# Variants of a minibinder against a Micromonospora tail assembly chaperone

The starting design was a 63-residue minibinder that set three helices against a tail assembly chaperone from Micromonospora. Every structure and binding outcome described here was computed, with no experimental measurement behind it.

Target sequence: MDFDLLLDEASPRETVVPLCLNGKLRAEYEAVKARIDERAANADDGGGGGLDGDDRMASRTAKPEPDLEQPVLDDLVEKMRAHTVPFKLRALGRQEWADLFSKYPPREDRQTGKRDPRDTMGVNATDFFPALVRASVFEPAMTPERWVKLDKVLSDAQFDKLATAAWLLNRVEEDVPFSLSGSPATPT

Starting binder sequence: SGRRFESEEEAVRWLLSKVRKFDRYLEEAGGFADYDEAFDADPDVGEEYEEFKEVFERLFRRQ

Predicted starting complex, target first:
Amino acid sequence: MDFDLLLDEASPRETVVPLCLNGKLRAEYEAVKARIDERAANADDGGGGGLDGDDRMASRTAKPEPDLEQPVLDDLVEKMRAHTVPFKLRALGRQEWADLFSKYPPREDRQTGKRDPRDTMGVNATDFFPALVRASVFEPAMTPERWVKLDKVLSDAQFDKLATAAWLLNRVEEDVPFSLSGSPATPT
Amino acid sequence: SGRRFESEEEAVRWLLSKVRKFDRYLEEAGGFADYDEAFDADPDVGEEYEEFKEVFERLFRRQ
Repeated sequence: MDFDLLLDEASPRETVVPLCLNGKLRAEYEAVKARIDERAANADDGGGGGLDGDDRMASRTAKPEPDLEQPVLDDLVEKMRAHTVPFKLRALGRQEWADLFSKYPPREDRQTGKRDPRDTMGVNATDFFPALVRASVFEPAMTPERWVKLDKVLSDAQFDKLATAAWLLNRVEEDVPFSLSGSPATPT
Repeated sequence: SGRRFESEEEAVRWLLSKVRKFDRYLEEAGGFADYDEAFDADPDVGEEYEEFKEVFERLFRRQ
């Protein structure tokens, strides 16, 4: 294949991070799920049907009936899916990375002039990761106003999913899942 | 003592959580002459900081 054609089709690595942005729906789901799980545990603990005949015992080896709240749980999952945003991230080019990294130099202790111990790796770790996330997300289209609104509802855990995905896209290259000789890749 | 993680994703999430913890600690700990003194003042935080540096260098050097 012509190398120029390969370059024309080249693109940065991408990944998708789905985040549910509706905490109330998540809480409702968890409450219904907990009730279903509690009822299932109580039915097993209560030894239900132990005095019933063999037909009841054979019935217990079949699929259990769905819980009465299973339709409510299913509806909540569908609602959660509607409030889940598939954030698409892509890797930065080497120059983009270098430019971004250079914008967040290590901090200095204002009293001593010494480098902040958290930043011994050569970057302001506190401010770099939010900037990396903003630079990496390309869908949905984000404006400064959208970032402000999103930051008000993201938990640290949700933010960390975005930041981790952005870091891995740029700093970790996985081997191709094949060898160029046509043999399967040797396990490492 | 090298801390082990089940995945690189877990390692990066751990690092991010520690950056936030150290930010809060330094913000609240005021009155120290410098950051070295601040992290030495709490042995548990200091130990976590040393571990953070080891993990960060391991991930950075692998890139």

Binder helix 1 ran from target Leu168 and Trp167, past Phe129, to Thr126 and Arg118. Along it, binder Arg20 formed salt bridges with target Asp156 and Asp160, and binder Asp23 with target Arg107 and Arg118. Helices 2 and 3 lay against the target loop carrying Pro117 and Met121. Each trial modified the best design so far, called the parent.

## Trial 1: Leu16Thr

Threonine replaced Leu16 of helix 1, which rested against target Phe129 and Asp160. Predicted binding was weaker, and the parent stayed. The variant could not be placed reliably on the target. A shorter, polar side chain probably covered the aromatic ring less well.

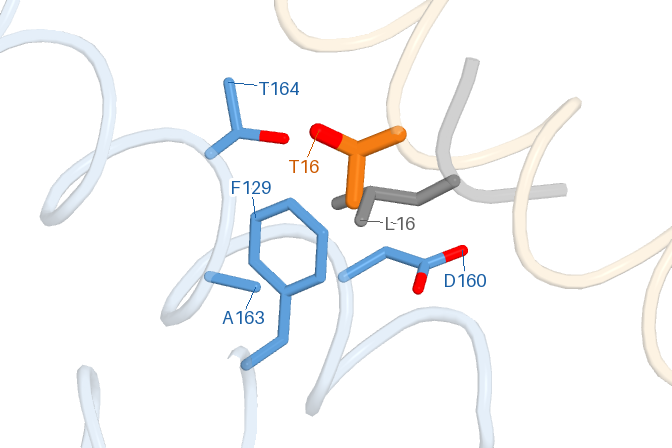
Leu16Thr, with the old side chain in gray, the new one in orange, and target Phe129, Asp160, Ala163 and Thr164 in blue. Dashes in these pictures mark polar contacts in a single prediction; the discussion ignores those that don't recur across predictions.

## Trial 2: Glu9Leu

Glu9, early in helix 1, lay against target Thr164 and Leu168 and became leucine. The variant scored below the parent and was dropped. Its modelled position was uncertain, so contacts could not explain why a hydrophobic residue failed to help there.

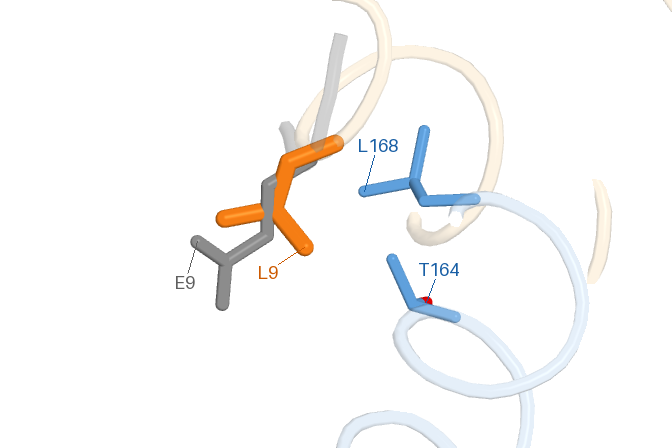
Glu9Leu beside target Thr164 and Leu168.

## Trial 3: Phe56Val

In helix 3, valine replaced Phe56, which contacted target Met121. Predicted binding was far stronger, and this variant became the parent. Val56 met both target Thr120 and Met121, although binder Tyr49 lost its hydrogen bond to the backbone of target Pro117. The smaller side chain may have let helix 3 settle more comfortably against the loop.

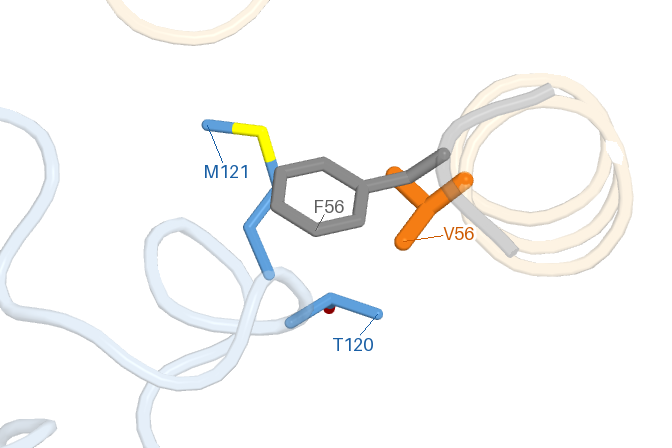
Phe56Val with target Thr120 and Met121.

## Trial 4: Lys53Tyr

Lys53 of helix 3, which only grazed target Thr120, became tyrosine. The result was a poorer predicted binder, and lysine stayed. Tyr53 did rest on Thr120, but binder Asp34 and Tyr35 lost their packing against target Thr112 and Asp109, respectively. Accommodating the ring may have shifted the binder along the loop.

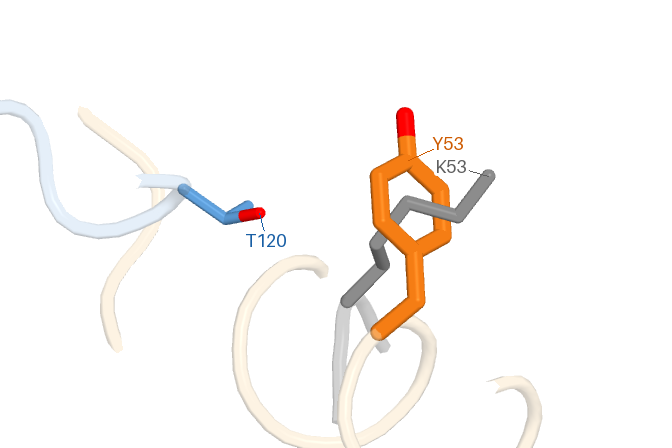
Lys53Tyr next to target Thr120.

## Trial 5: Tyr35Asp and Phe60Arg

Aspartate replaced Tyr35 of helix 2, which contacted target Pro117 and hydrogen-bonded to Asp109 and Asp116. Arginine replaced Phe60 of helix 3, which lay on target Met121 and Trp167. The pair scored far below the parent and was discarded. Asp35 put negative charge near target Asp116, while Arg60 merely brushed target Thr120. Repulsion and lost aromatic packing were both plausible costs, but their shares could not be separated.

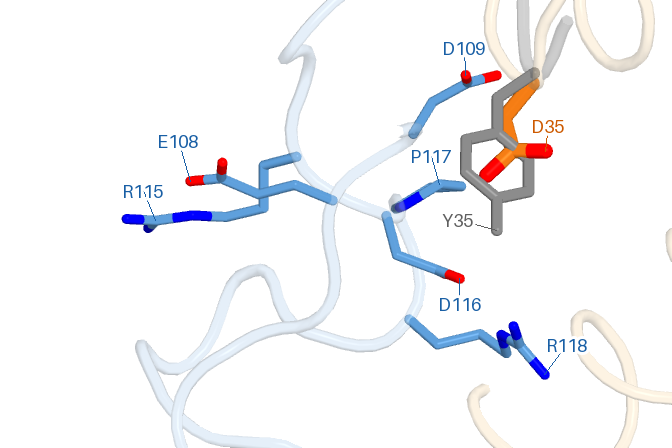
Tyr35Asp among target residues including Asp109, Asp116 and Pro117.

## Trial 6: Glu9Ser and Val19Tyr

In helix 1, serine replaced Glu9, which touched target Thr164 and Leu168, and tyrosine replaced Val19, which touched target Ala125. The variant was predicted to bind more weakly and was not kept. Ser9 scarcely reached the old partners. Tyr19 added packing against target Arg118 and hydrogen bonds to Thr126, but binder Asp23 lost its own bond to that threonine. Either the shorter serine or competition from tyrosine could have been responsible.

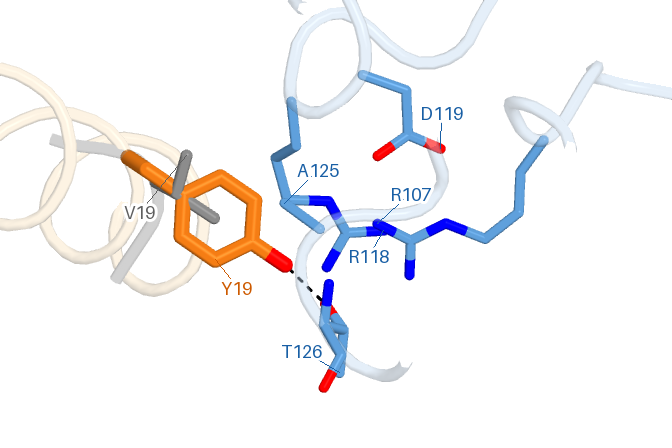
Val19Tyr with target residues including Arg118, Ala125 and Thr126.

## Trial 7: Arg20Tyr and Asp23Phe

Arg20, paired with target Asp156 and Asp160, became tyrosine. Its helix 1 neighbor Asp23, bonded to target Arg118 and Thr126, became phenylalanine. Predicted binding was much weaker, leaving the parent in place. No dependable arrangement of the complex emerged. The likely cause was lost charge pairing, which neutral rings could not supply, though neither replacement was tested alone.

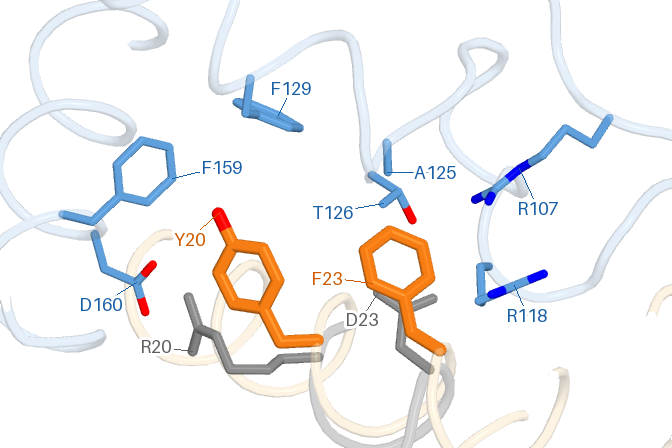
Arg20Tyr and Asp23Phe laid onto the parent's pose, near target Arg107, Arg118, Thr126 and Asp160.

## Trial 8: Arg62Lys

Lysine replaced Arg62, which sat in the binder's C-terminal tail without a lasting target contact. The variant scored about level with the parent, which was retained. Lys62 found no steady partner either, consistent with a neutral exchange of positive residues away from the interface.

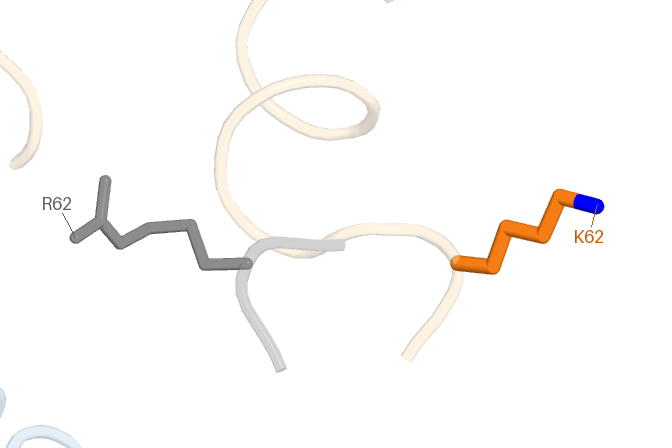
Arg62Lys, with the old binder laid onto the new pose and no target residue near enough to draw.

## Trial 9: Arg20Ala and Asp36Glu

Alanine replaced Arg20, the helix 1 partner of target Asp156 and Asp160, and glutamate replaced Asp36, the helix 2 partner of target Lys114. This poorer predicted binder was set aside. Glu36 preserved its salt bridge, whereas Ala20 made no lasting contact. Losing arginine seemed the likelier cost, although the trial did not isolate it.

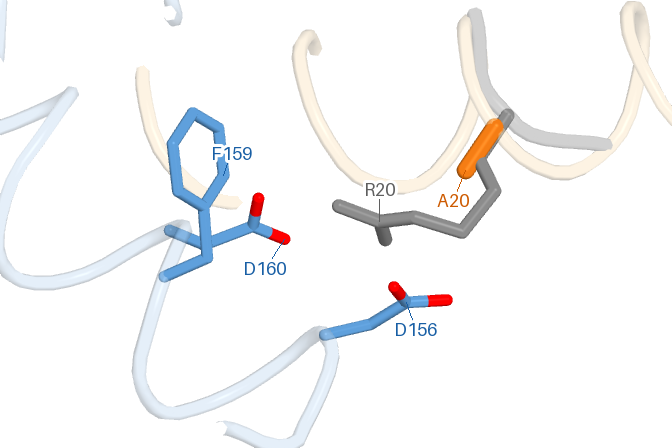
Arg20Ala facing target Asp156, Phe159 and Asp160.

## Trial 10: Leu16Lys

Leu16, nestled against target Phe129, Asp160 and Ala163, became lysine. The variant was predicted to bind far more weakly, so leucine stayed. Its placement was unreliable. Despite the nearby aspartate, burying a charge against phenylalanine and alanine was probably costly, in keeping with the earlier result for polar threonine.

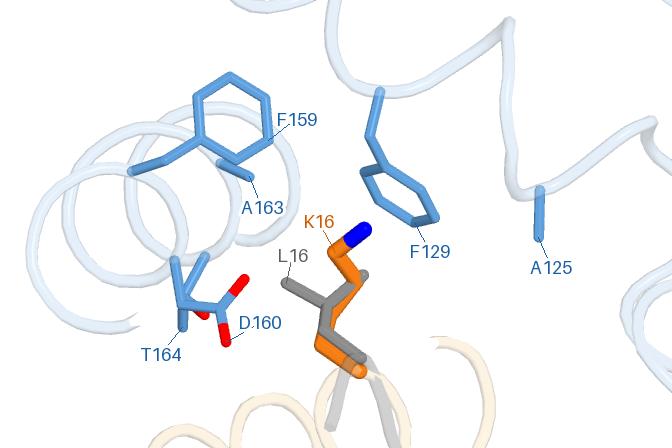
Leu16Lys among target residues including Phe129, Asp160 and Ala163.

## Trial 11: Asp23Trp and Leu26Glu

Late in helix 1, tryptophan replaced Asp23, which bonded to target Arg118 and Thr126, and glutamate replaced Leu26, which leaned on that arginine. The pair scored far below the parent and was dropped. Trp23 lay against Arg118 and Glu26 took over the salt bridge, but the Thr126 hydrogen bond disappeared, as did binder Phe22's packing against Arg118. Relocating the charge apparently did not substitute for the original arrangement.

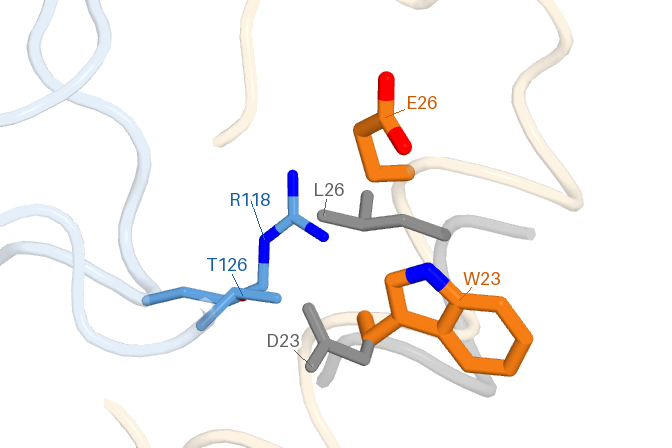
Asp23Trp and Leu26Glu with target Arg118 and Thr126.

## Trial 12: Asp34Leu and Gln63Arg

Asp34, in the loop before helix 2, contacted target Thr112 and became leucine. Terminal Gln63, which skimmed target Arg171, became arginine. The variant was a better predicted binder, and both replacements were carried forward. Neither new residue held a steady contact. Binder Phe32 gained target Arg107 and Glu108, and binder Leu26 gained target Pro117, while binder Tyr35 let go of target Asp116. The benefit may have been indirect and could not be assigned to either replacement.

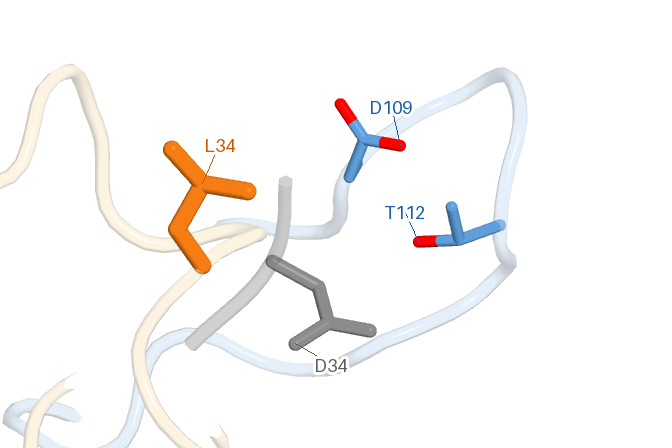
Asp34Leu near target Asp109 and Thr112.

## Trial 13: Glu9Leu and Asp23Glu

Leucine replaced Glu9 beside target Thr164 and Leu168, and glutamate replaced Asp23, the partner of target Arg118 and Thr126. Predicted binding was far weaker, and the parent stood. Leu9 kept the same neighbors. Glu23 kept the salt bridge but lost the Thr126 hydrogen bond, suggesting that length mattered as well as charge. However, Glu9Leu had already scored below an earlier parent on its own and may have contributed.

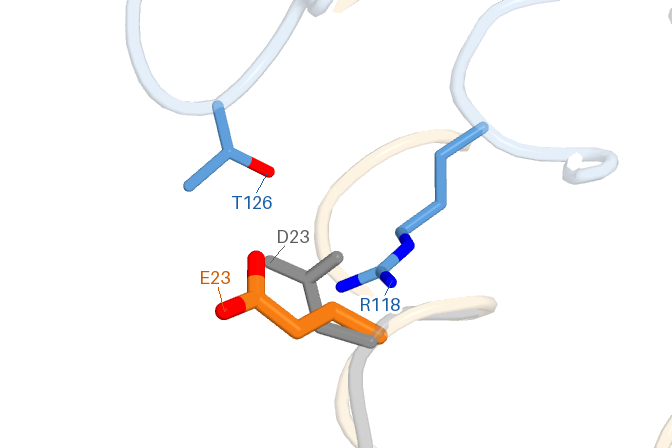
Asp23Glu beside target Arg118 and Thr126.

## Trial 14: Leu34Ser

Serine replaced the binder's loop residue Leu34, which had no steady target partner. The variant was predicted to bind more tightly and became the parent. Ser34 only brushed target Asp109 and Thr112. Binder Glu8, Leu15 and Asp23 gained packing against target Val172, Phe129 and Thr126, respectively, while the contacts gained in trial 12 vanished. A small polar residue may have suited this loop and let helix 1 seat better.

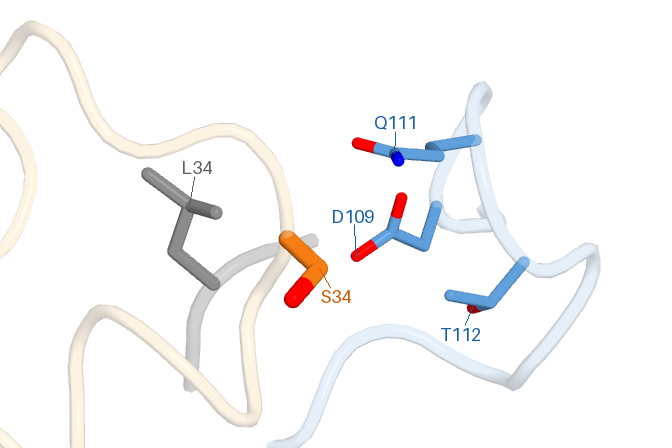
Leu34Ser with target Asp109, Gln111 and Thr112.

## Trial 15: Leu16Gly and Val19Ile

Glycine replaced Leu16, which met target Phe129, Asp160 and Ala163, and isoleucine replaced Val19, which met target Ala125. The variant was a much poorer predicted binder and was rejected. Its position on the target was unresolved. Glycine probably removed packing and loosened helix 1, although a cost from isoleucine could not be excluded.

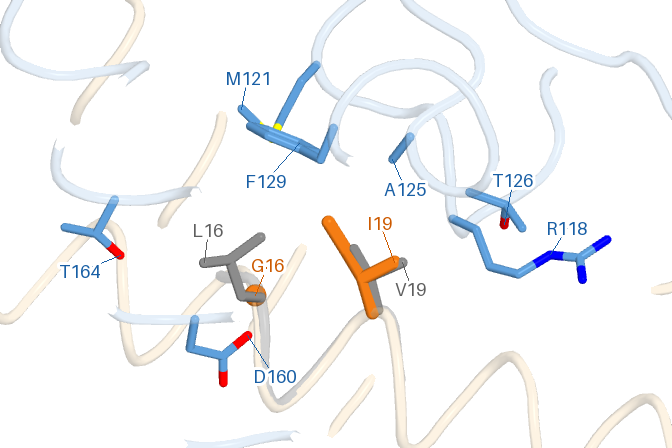
Leu16Gly and Val19Ile opposite target residues including Ala125, Phe129 and Asp160.

## Trial 16: Val12Leu and Phe60Arg

Val12 of helix 1, against target Thr164 and Trp167, became leucine. Phe60 of helix 3, against the same tryptophan, became arginine. The variant scored below the parent, and neither replacement was kept. Leu12 additionally reached target Leu168, but binder Glu8 and Glu9 lost packing. Arg60 hydrogen-bonded to the backbone of target Thr120 while approaching the positive target Arg115. Crowding, repulsion or the missing aromatic ring could each have contributed.

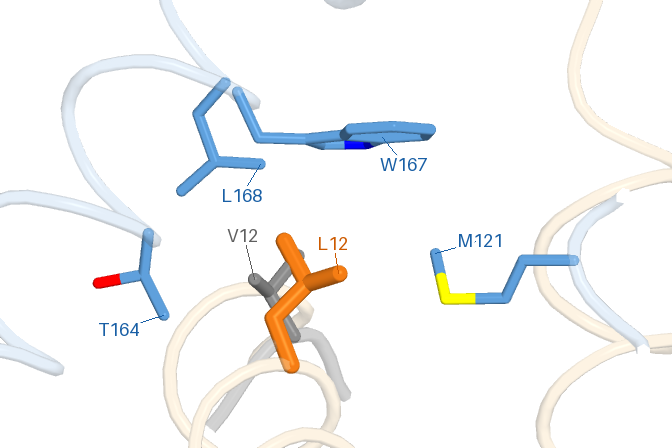
Val12Leu with target Met121, Thr164, Trp167 and Leu168.

## Trial 17: Phe52Val

Valine replaced Phe52 of helix 3, which lay against target Arg118. Predicted binding was weaker, and phenylalanine stayed. Val52 contacted target Thr120 instead, binder Leu15 moved from target Phe129 to Met121, and binder Asp23 lost target Thr126. The ring may have helped support the contacts around Arg118.

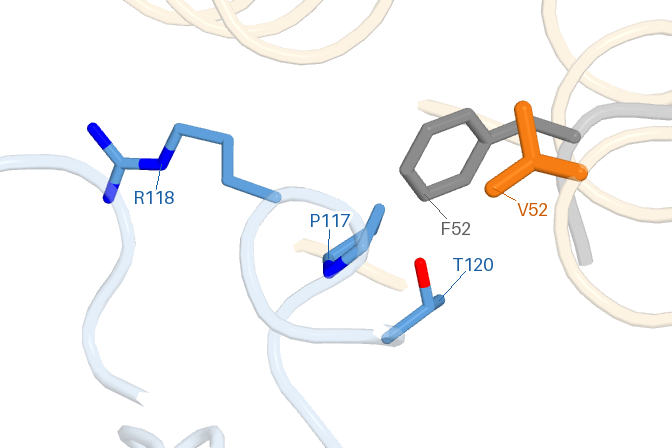
Phe52Val near target Pro117, Arg118 and Thr120.

## The final design: Asp34Ser, Phe56Val and Gln63Arg

The best design came from trial 14. It scored far above the start, and its interface was modelled with confidence.

Final binder sequence: SGRRFESEEEAVRWLLSKVRKFDRYLEEAGGFASYDEAFDADPDVGEEYEEFKEVVERLFRRR

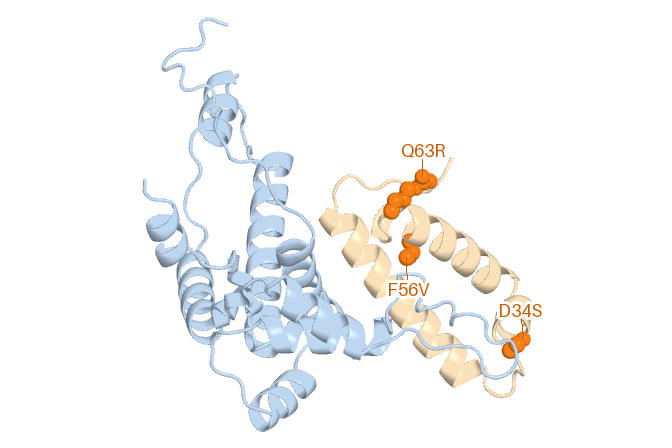
The final complex, with the target in pale blue, the binder in pale orange, and the side chains changed by Asp34Ser, Phe56Val and Gln63Arg as orange spheres.

## What the predictions favored

Helix 1 carried much of the interface. The predictions favored hydrophobic leucine at binder position 16 against target Phe129, and glutamate over leucine at 9. Paired replacements also pointed to compact valines at 12 and 19, arginine at 20 for target Asp156 and Asp160, and a short aspartate at 23 for both target Arg118 and Thr126.

Against the target loop, the predictions favored small valine at binder position 56 but a phenylalanine ring at 52, with serine preferred to leucine at 34. Aromatic residues at binder positions 35 and 60 also appeared useful, though they were changed only alongside other replacements.

The changes to avoid were polar residues or glycine at binder position 16, loss of the charge pairs at 20 and 23, like charges near target Asp116 or Arg115, and extra bulk that gained a local contact while displacing established ones.